Interviewer: The target is an ArnR1-like winged helix-turn-helix domain-containing protein from a Nitrososphaerota archaeon.

Target sequence: MIRRSKLEVFMDIMKVVAEEREMRRTRIMYKANLAWKVLNEALDSMEKRGMLQSEETPSGVFVKLTPTGKEILDRFCEVESVFVERTDAAIQLMYPTTKMNALR

Starting minibinder: MSEEEEEEREELKRKIRRFFRALFIGLFEIILLMTLGGSEEEIEEALERIAEETLRMIREIIEVAESA

Co-folded model of the target and the binder:
């Protein structure tokens, strides 16, 4: 099993939170597949850095992205997608598939 | 291609993908530290960690490539 880096955990959490305007911590835990302690440590860290904002209500603690958090997430996703595409292309160039889809 | 050759080639590809992903994550972390006001010491420590990790990954890739 491959462990996610701390940054990857942050981005996964932000992706989940971005799905809705605001989200309960327990819902984030379920969707991000994180242990409660790990989730809360990550949320606290991201809130300190201004990526997330938490509000405590009688019905629970709700989390939302800050404008800074959304910008960071958008930049991460943009660069990540280009990087994956370019990495796969480079690997294909260096190690072409020996079983060719020689069509037409 | 034999099953053995295919598995070695897929292992090599997997290690290369992991290396480039680690590099992407590390570079993004550095940019984030610089943007959010990380100290010069925090940035230097992150750079050293990223360099050590990526060199280890390169060494692993070379070992697999040489055994094939």
């Amino acid at each position: 099993m491959i462990r996610r880096s701390k940054l990857e955990v942050f981005m996964d959490i932000m992706k989940v939170v971005a799905e809705e305007r605001e989200m309960r911590r327990t819902r984030i835990m379920y969707k991000a597949n994180l242990a409660w302690k790990v989730l809360n440590e990550a949320l606290d860290s991201m809130e300190k850095r201004g990526m997330l904002q938490s509000e405590e209500t009688p019905s629970g603690v709700f989390v939302k992205l800050t404008p800074t958090g959304k910008e960071i997430l958008d930049r991460f996703c943009e660069v990540e997608s280009v990087f994956v595409e370019r990495t796969d292309a480079a690997i294909q160039l260096m190690y072409p598939t020996t079983k060719m889809n020689a069509l037409r | 291609m034999s099953e053995e050759e295919e598995e070695e080639r897929e292992e090599l590809k997997r290690k290369i993908r992991r290396f480039f992903r680690a590099l992407f994550i590390g570079l993004f972390e550095i940019i984030l530290l610089m943007t959010l006001g990380g100290s010069e010491e925090e940035i230097e420590e992150a750079l050293e960690r990223i360099a050590e990790e990526t060199l280890r990954m390169i060494r692993e890739i070379i070992e697999v490539a040489e055994s094939a």

Designer: All structures here are computed, and any gain, loss or preservation of binding is predicted rather than measured.

Interviewer: What does R21Y+L32W do to the binder?

Designer: It is expected to leave affinity about the same, so the parent sequence stays. In the first helix, Y21 trades arginine's salt bridges with target E8 and E80 for a hydrogen bond to E80 and packing against E80 and V84. W32 keeps leucine's contacts with target M51 and I72 and adds L7, F10 and M11, without a net benefit for the pair.

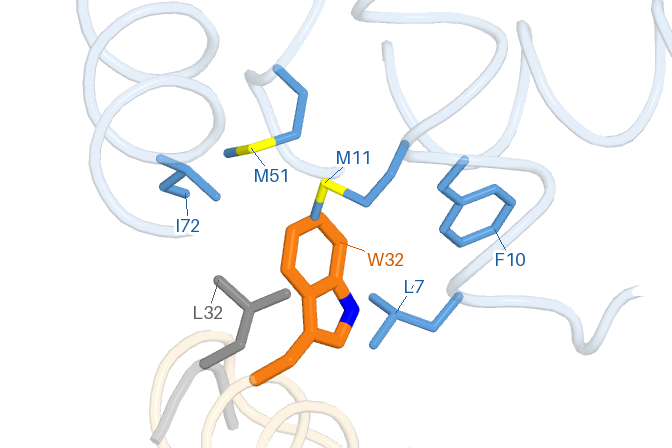
L32W beside target L7, F10, M11, M51 and I72, with the old side chain gray, the new one orange and target residues blue. Here and below, any dashes link polar atoms that lie close in one sampled model; a bond that most other predictions lack is treated as absent in the text.

Interviewer: And F28L+E29D?

Designer: A large reduction in affinity is expected, and no reliable complex emerges. Binder F28 lies against target L7, I72, R75 and F76, while E29 only grazes L7. Losing the ring is the likelier cause, though both residues change together.

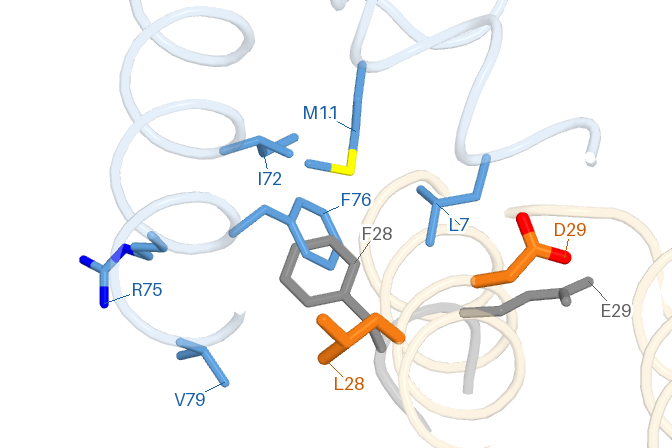
F28L+E29D near target L7, I72, R75 and F76.

Interviewer: What about L32M+L36K?

Designer: This is expected to reduce affinity sharply, leaving the binder's placement uncertain. Both leucines touch target I72, and L32 also meets M51. A charged lysine may suit that nonpolar patch poorly.

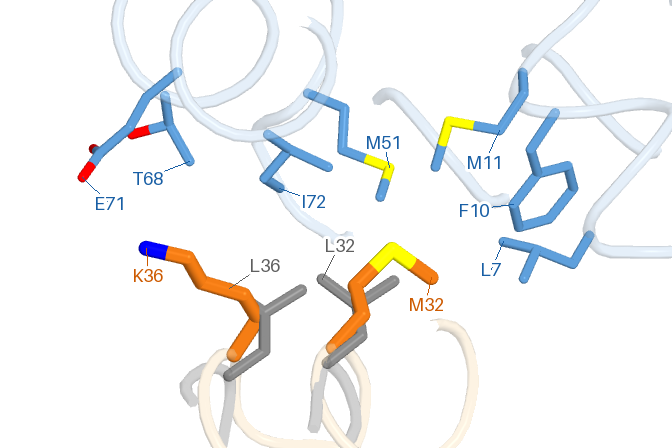
L32M+L36K near target M51 and I72.

Interviewer: Suppose the step is R21Y+E42D.

Designer: Affinity is expected to hold roughly steady, and neither replacement is kept. Tyrosine again exchanges the salt bridges for packing and a hydrogen bond to target E80, perhaps an even trade. In the binder's second helix, either acid at 42 only brushes target R49.

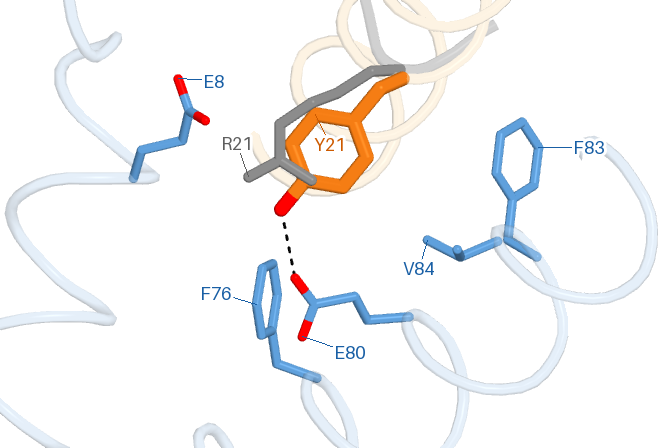
R21Y with target E8, E80 and V84.

Interviewer: How does R9I+I50T fare?

Designer: It is expected to enhance affinity and becomes the parent sequence. I9 still rests against target Y95 but loses arginine's hydrogen bonds to the Y95 and P96 backbone. Position 50 has no lasting target contact either way. Elsewhere, binder L36 meets target M51, and binder E42 forms a salt bridge with R49. Those also appear in the first step, so they don't readily explain the gain.

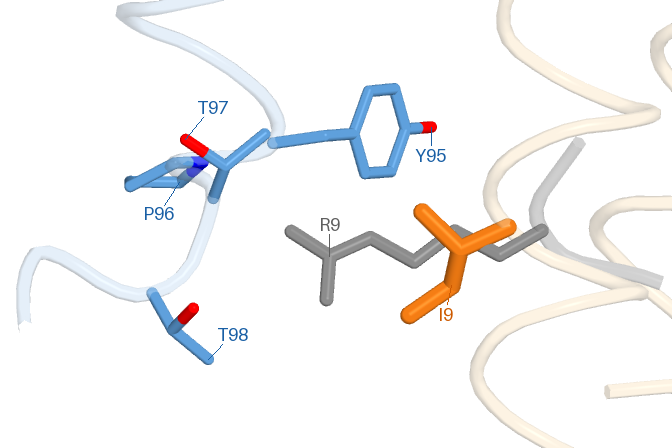
R9I beside target Y95, P96 and T97.

Interviewer: What happens with R21Y+G38A?

Designer: Enhanced affinity is expected, and both replacements carry forward. Y21 again gives up the salt bridges, hydrogen-bonding to target E80 and lying against E80 and V84. A38 sits in a binder loop, off the interface, and might stiffen it relative to glycine. Since earlier pairs containing R21Y were neutral, tyrosine alone can't take the credit.

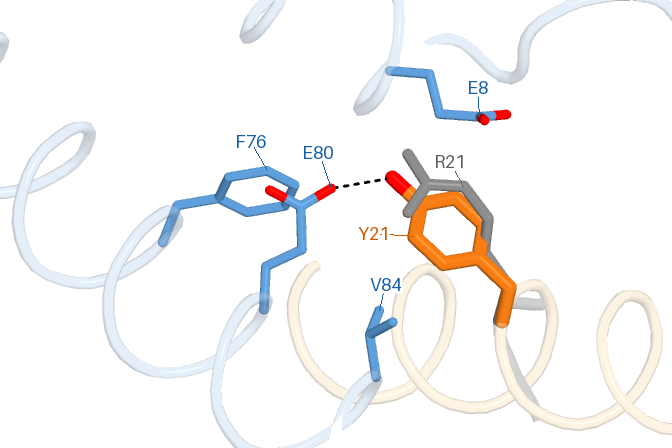
R21Y among target E8, F76, E80 and V84.

Interviewer: And F20L+I25V?

Designer: Little change in affinity is expected, so the parent sequence stands. Leucine at 20 covers target F83 and T87 as phenylalanine does, suggesting a ring is unnecessary there. The shorter V25 retains target L7 and E8 but no longer reaches F76.

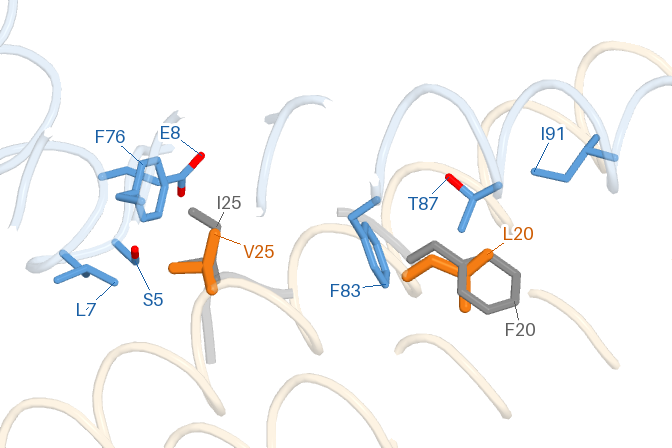
F20L+I25V with target L7, E8, F76, F83 and T87.

Interviewer: What comes of E8L+L47M in the binder?

Designer: Affinity should be essentially preserved, by prediction, and the pair is set aside. Neither position steadily touches the target before or after.

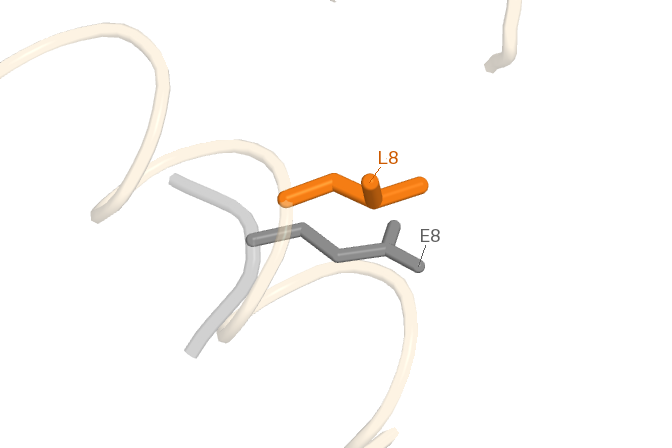
The binder's E8L replacement, with no target residue close enough to draw.

Interviewer: How about F20L+I25L?

Designer: This is expected to leave affinity much as it is, and isn't adopted. L20 keeps target F83 and T87, while L25 matches isoleucine's contacts with L7, E8 and F76. Similar nonpolar side chains seem to do similar work.

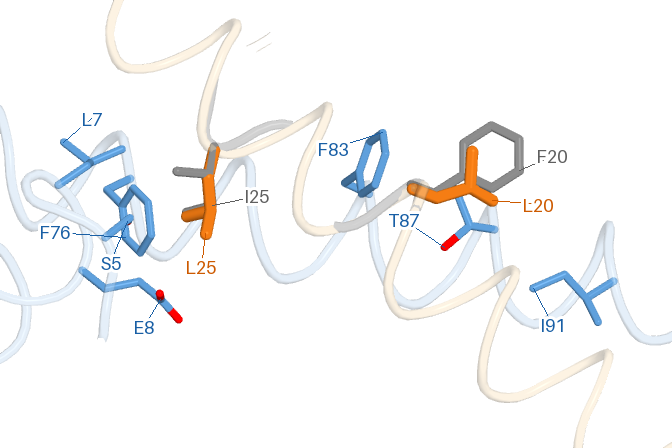
F20L+I25L with target L7, E8, F76, F83 and T87.

Interviewer: What does K13Q+F28L do?

Designer: It is expected to reduce affinity. Q13 keeps lysine's contact with target I91 and its hydrogen bond to the Y95 backbone. It gains a bond to Q92, but loses one to T97 along with the packing against Y95. L28 holds only target F76, letting go of L7 and R75, and binder L32 slips off I72. Either replacement could be responsible, though both pairs containing F28L have now suffered.

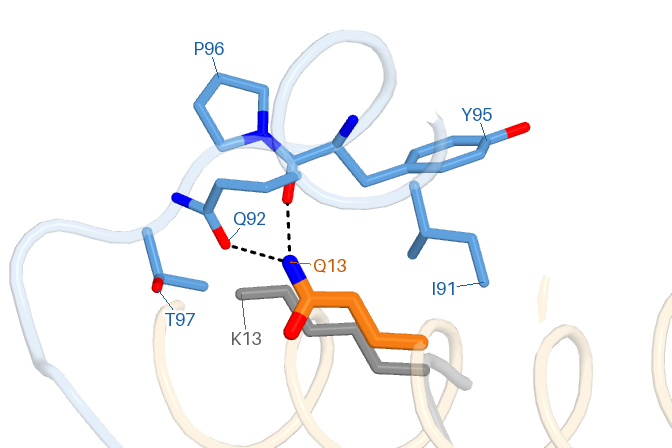
K13Q near target I91, Q92, Y95 and T97.

Interviewer: And F24Y+E29I?

Designer: Affinity is expected to fall steeply, with no trustworthy binding arrangement. Binder F24 nestles among target F76, V79, E80 and F83, where an added hydroxyl may be crowded or lack a partner. Replacing E29, which now touches target L7, could also contribute.

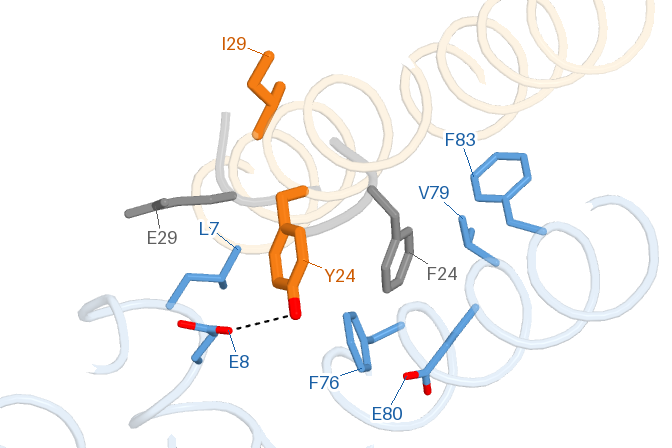
F24Y+E29I with target L7, F76, V79, E80 and F83.

Interviewer: What follows from K13T+R17Y?

Designer: Greatly reduced affinity is expected, and the binder can't be placed with confidence. Both original side chains lie against target I91, with K13 also bonding to the Y95 backbone and T97, and R17 pairing with D88. Threonine is probably too short to stand in for lysine, and tyrosine cannot form the salt bridge.

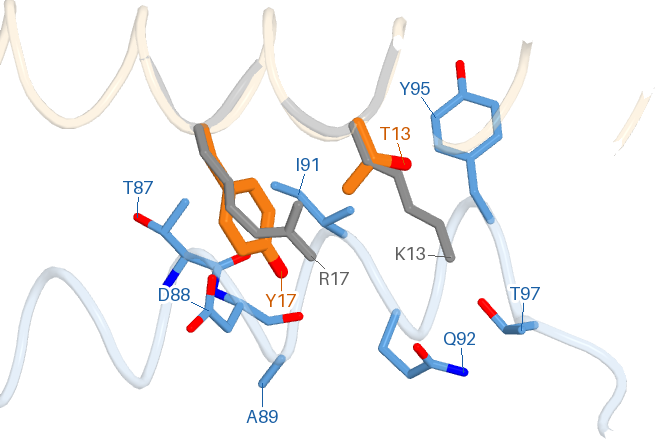
K13T+R17Y laid onto the parent sequence's pose, near target D88, I91, Y95 and T97.

Interviewer: What about F20L+L55R?

Designer: This step is expected to enhance affinity, giving a new parent sequence. L20 adds target I91 to F83 and T87, and binder E6 now engages target T97 and T98. Position 55, in the second helix, stays clear of the target. F20L was neutral with other partners, so the benefit may come from R55 or the combination.

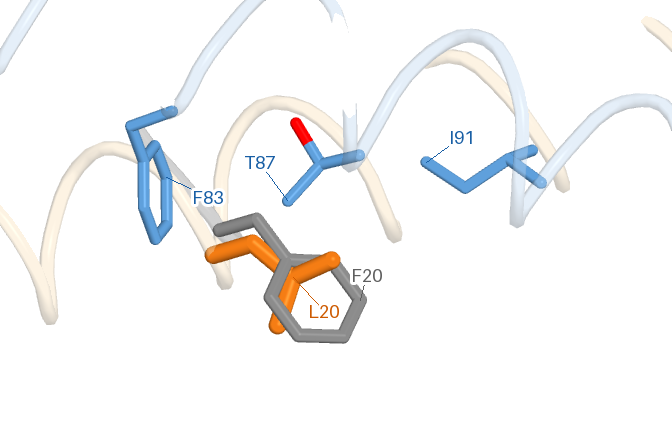
F20L against target F83, T87 and I91.

Interviewer: How does M1P+I25V turn out?

Designer: Lower affinity is expected. Position 1 has no stable target contact, and V25 here keeps isoleucine's partners, target L7, E8 and F76. Binder E6 and I9 lose their hold on target T97, but the local contacts don't show why.

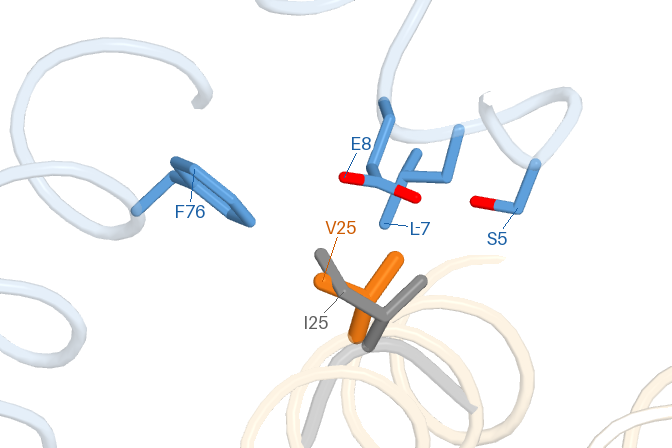
I25V beside target L7, E8 and F76.

Interviewer: And I25V+L47M?

Designer: This too is expected to reduce affinity. V25 loses target F76, position 47 remains off the interface, and binder E6 and I9 again leave target T97. Valine is common to both setbacks and may fill the site less well, although it was tolerated alongside F20L earlier.

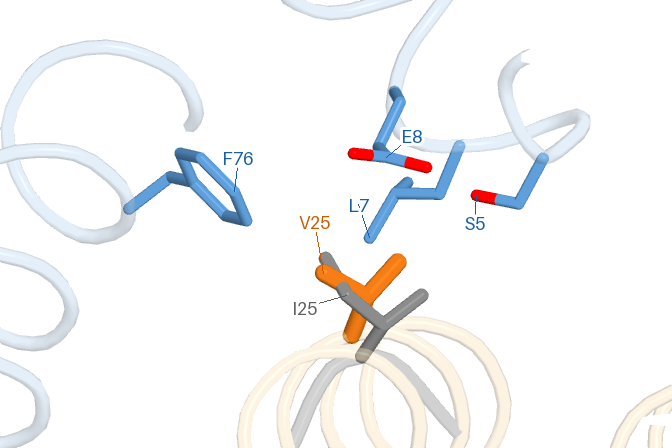
I25V with target S5, L7, E8 and F76.

Interviewer: What is the effect of E3Y+F28A?

Designer: A large loss of affinity is expected. Where phenylalanine spans target L7, R75 and F76, alanine scarcely reaches L7 and F76. Position 3 makes no steady contact, so the missing ring is the likely cause.

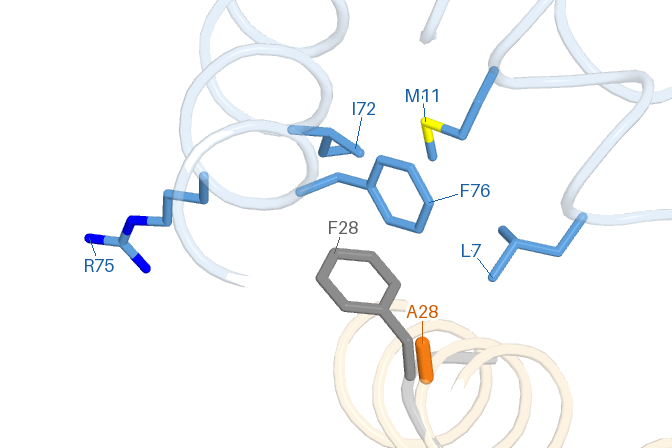
F28A facing target L7, R75 and F76.

Interviewer: What about Y21H+A68L?

Designer: The pair is expected to reduce affinity. Histidine preserves the hydrogen bond to target E80 but loses tyrosine's packing against E8, E80 and V84. Position 68, at the binder's end, is away from the target. The hydrogen bond alone may be insufficient.

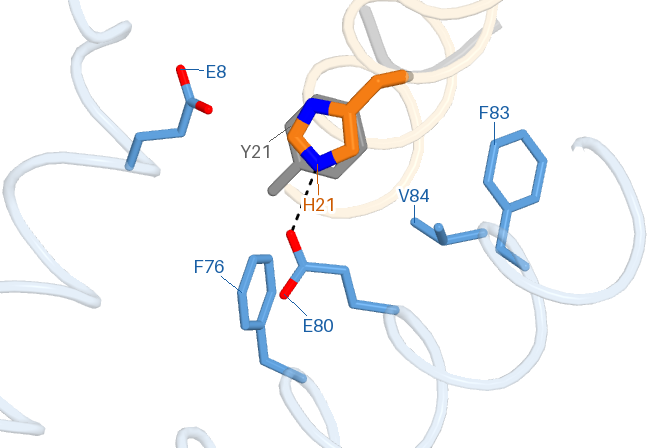
Y21H near target E8, E80 and V84.

Interviewer: And F24M+R56W?

Designer: Affinity is expected to drop substantially. M24 touches the same target residues as phenylalanine, F76, V79, E80 and F83, and position 56 has no steady contact. Binder E6 loses target T97 and T98, as it does in milder setbacks. Flexible methionine may fit less snugly than a ring, but tryptophan could also disturb the binder.

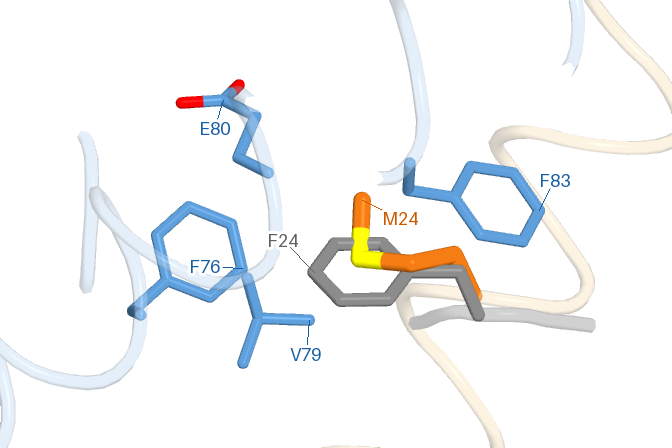
F24M among target F76, V79, E80 and F83.

Interviewer: Which design comes out best overall?

Designer: The one carrying R9I+I50T, R21Y+G38A and F20L+L55R, which is expected to enhance affinity greatly over the start.

Its sequence: MSEEEEEEIEELKRKIRRFLYALFIGLFEIILLMTLGASEEEIEEALERTAEETRRMIREIIEVAESA

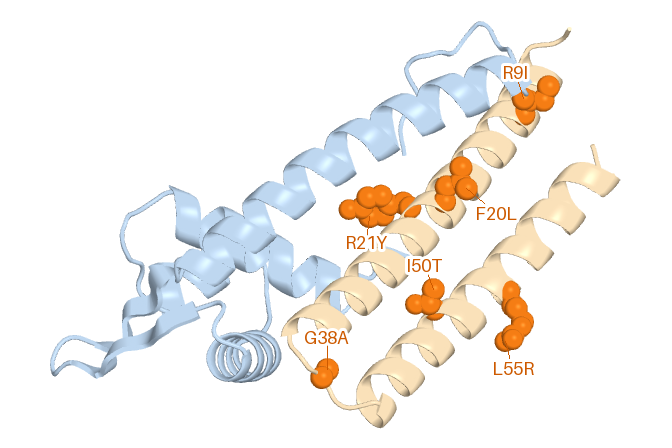
The final complex, with the target pale blue, the binder pale orange and side chains that differ from the start as orange spheres.

Interviewer: What does this target want from a binder?

Designer: The predictions favor a helix with a largely nonpolar face, centered on phenylalanines at binder 24 and 28 that cover target L7, R75, F76, V79 and F83. Around them, they favor leucine or phenylalanine at 20, isoleucine or leucine at 25, and nonpolar residues at 32 and 36. At 21, tyrosine both bonds to target E80 and packs beside it. Toward the helix's start, binder L12, K13, I16 and R17 cover target I91 and Y95, with long, basic side chains favored at 13 and 17. Binder E6 and E10 hydrogen-bond near target T97, while binder E42 pairs with target R49.

The predictions argue against shrinking 28, altering the ring at 24 or putting lysine at 36, and suggest caution with valine at 25 and histidine at 21. Every replacement was made in a pair, so these preferences remain inferences.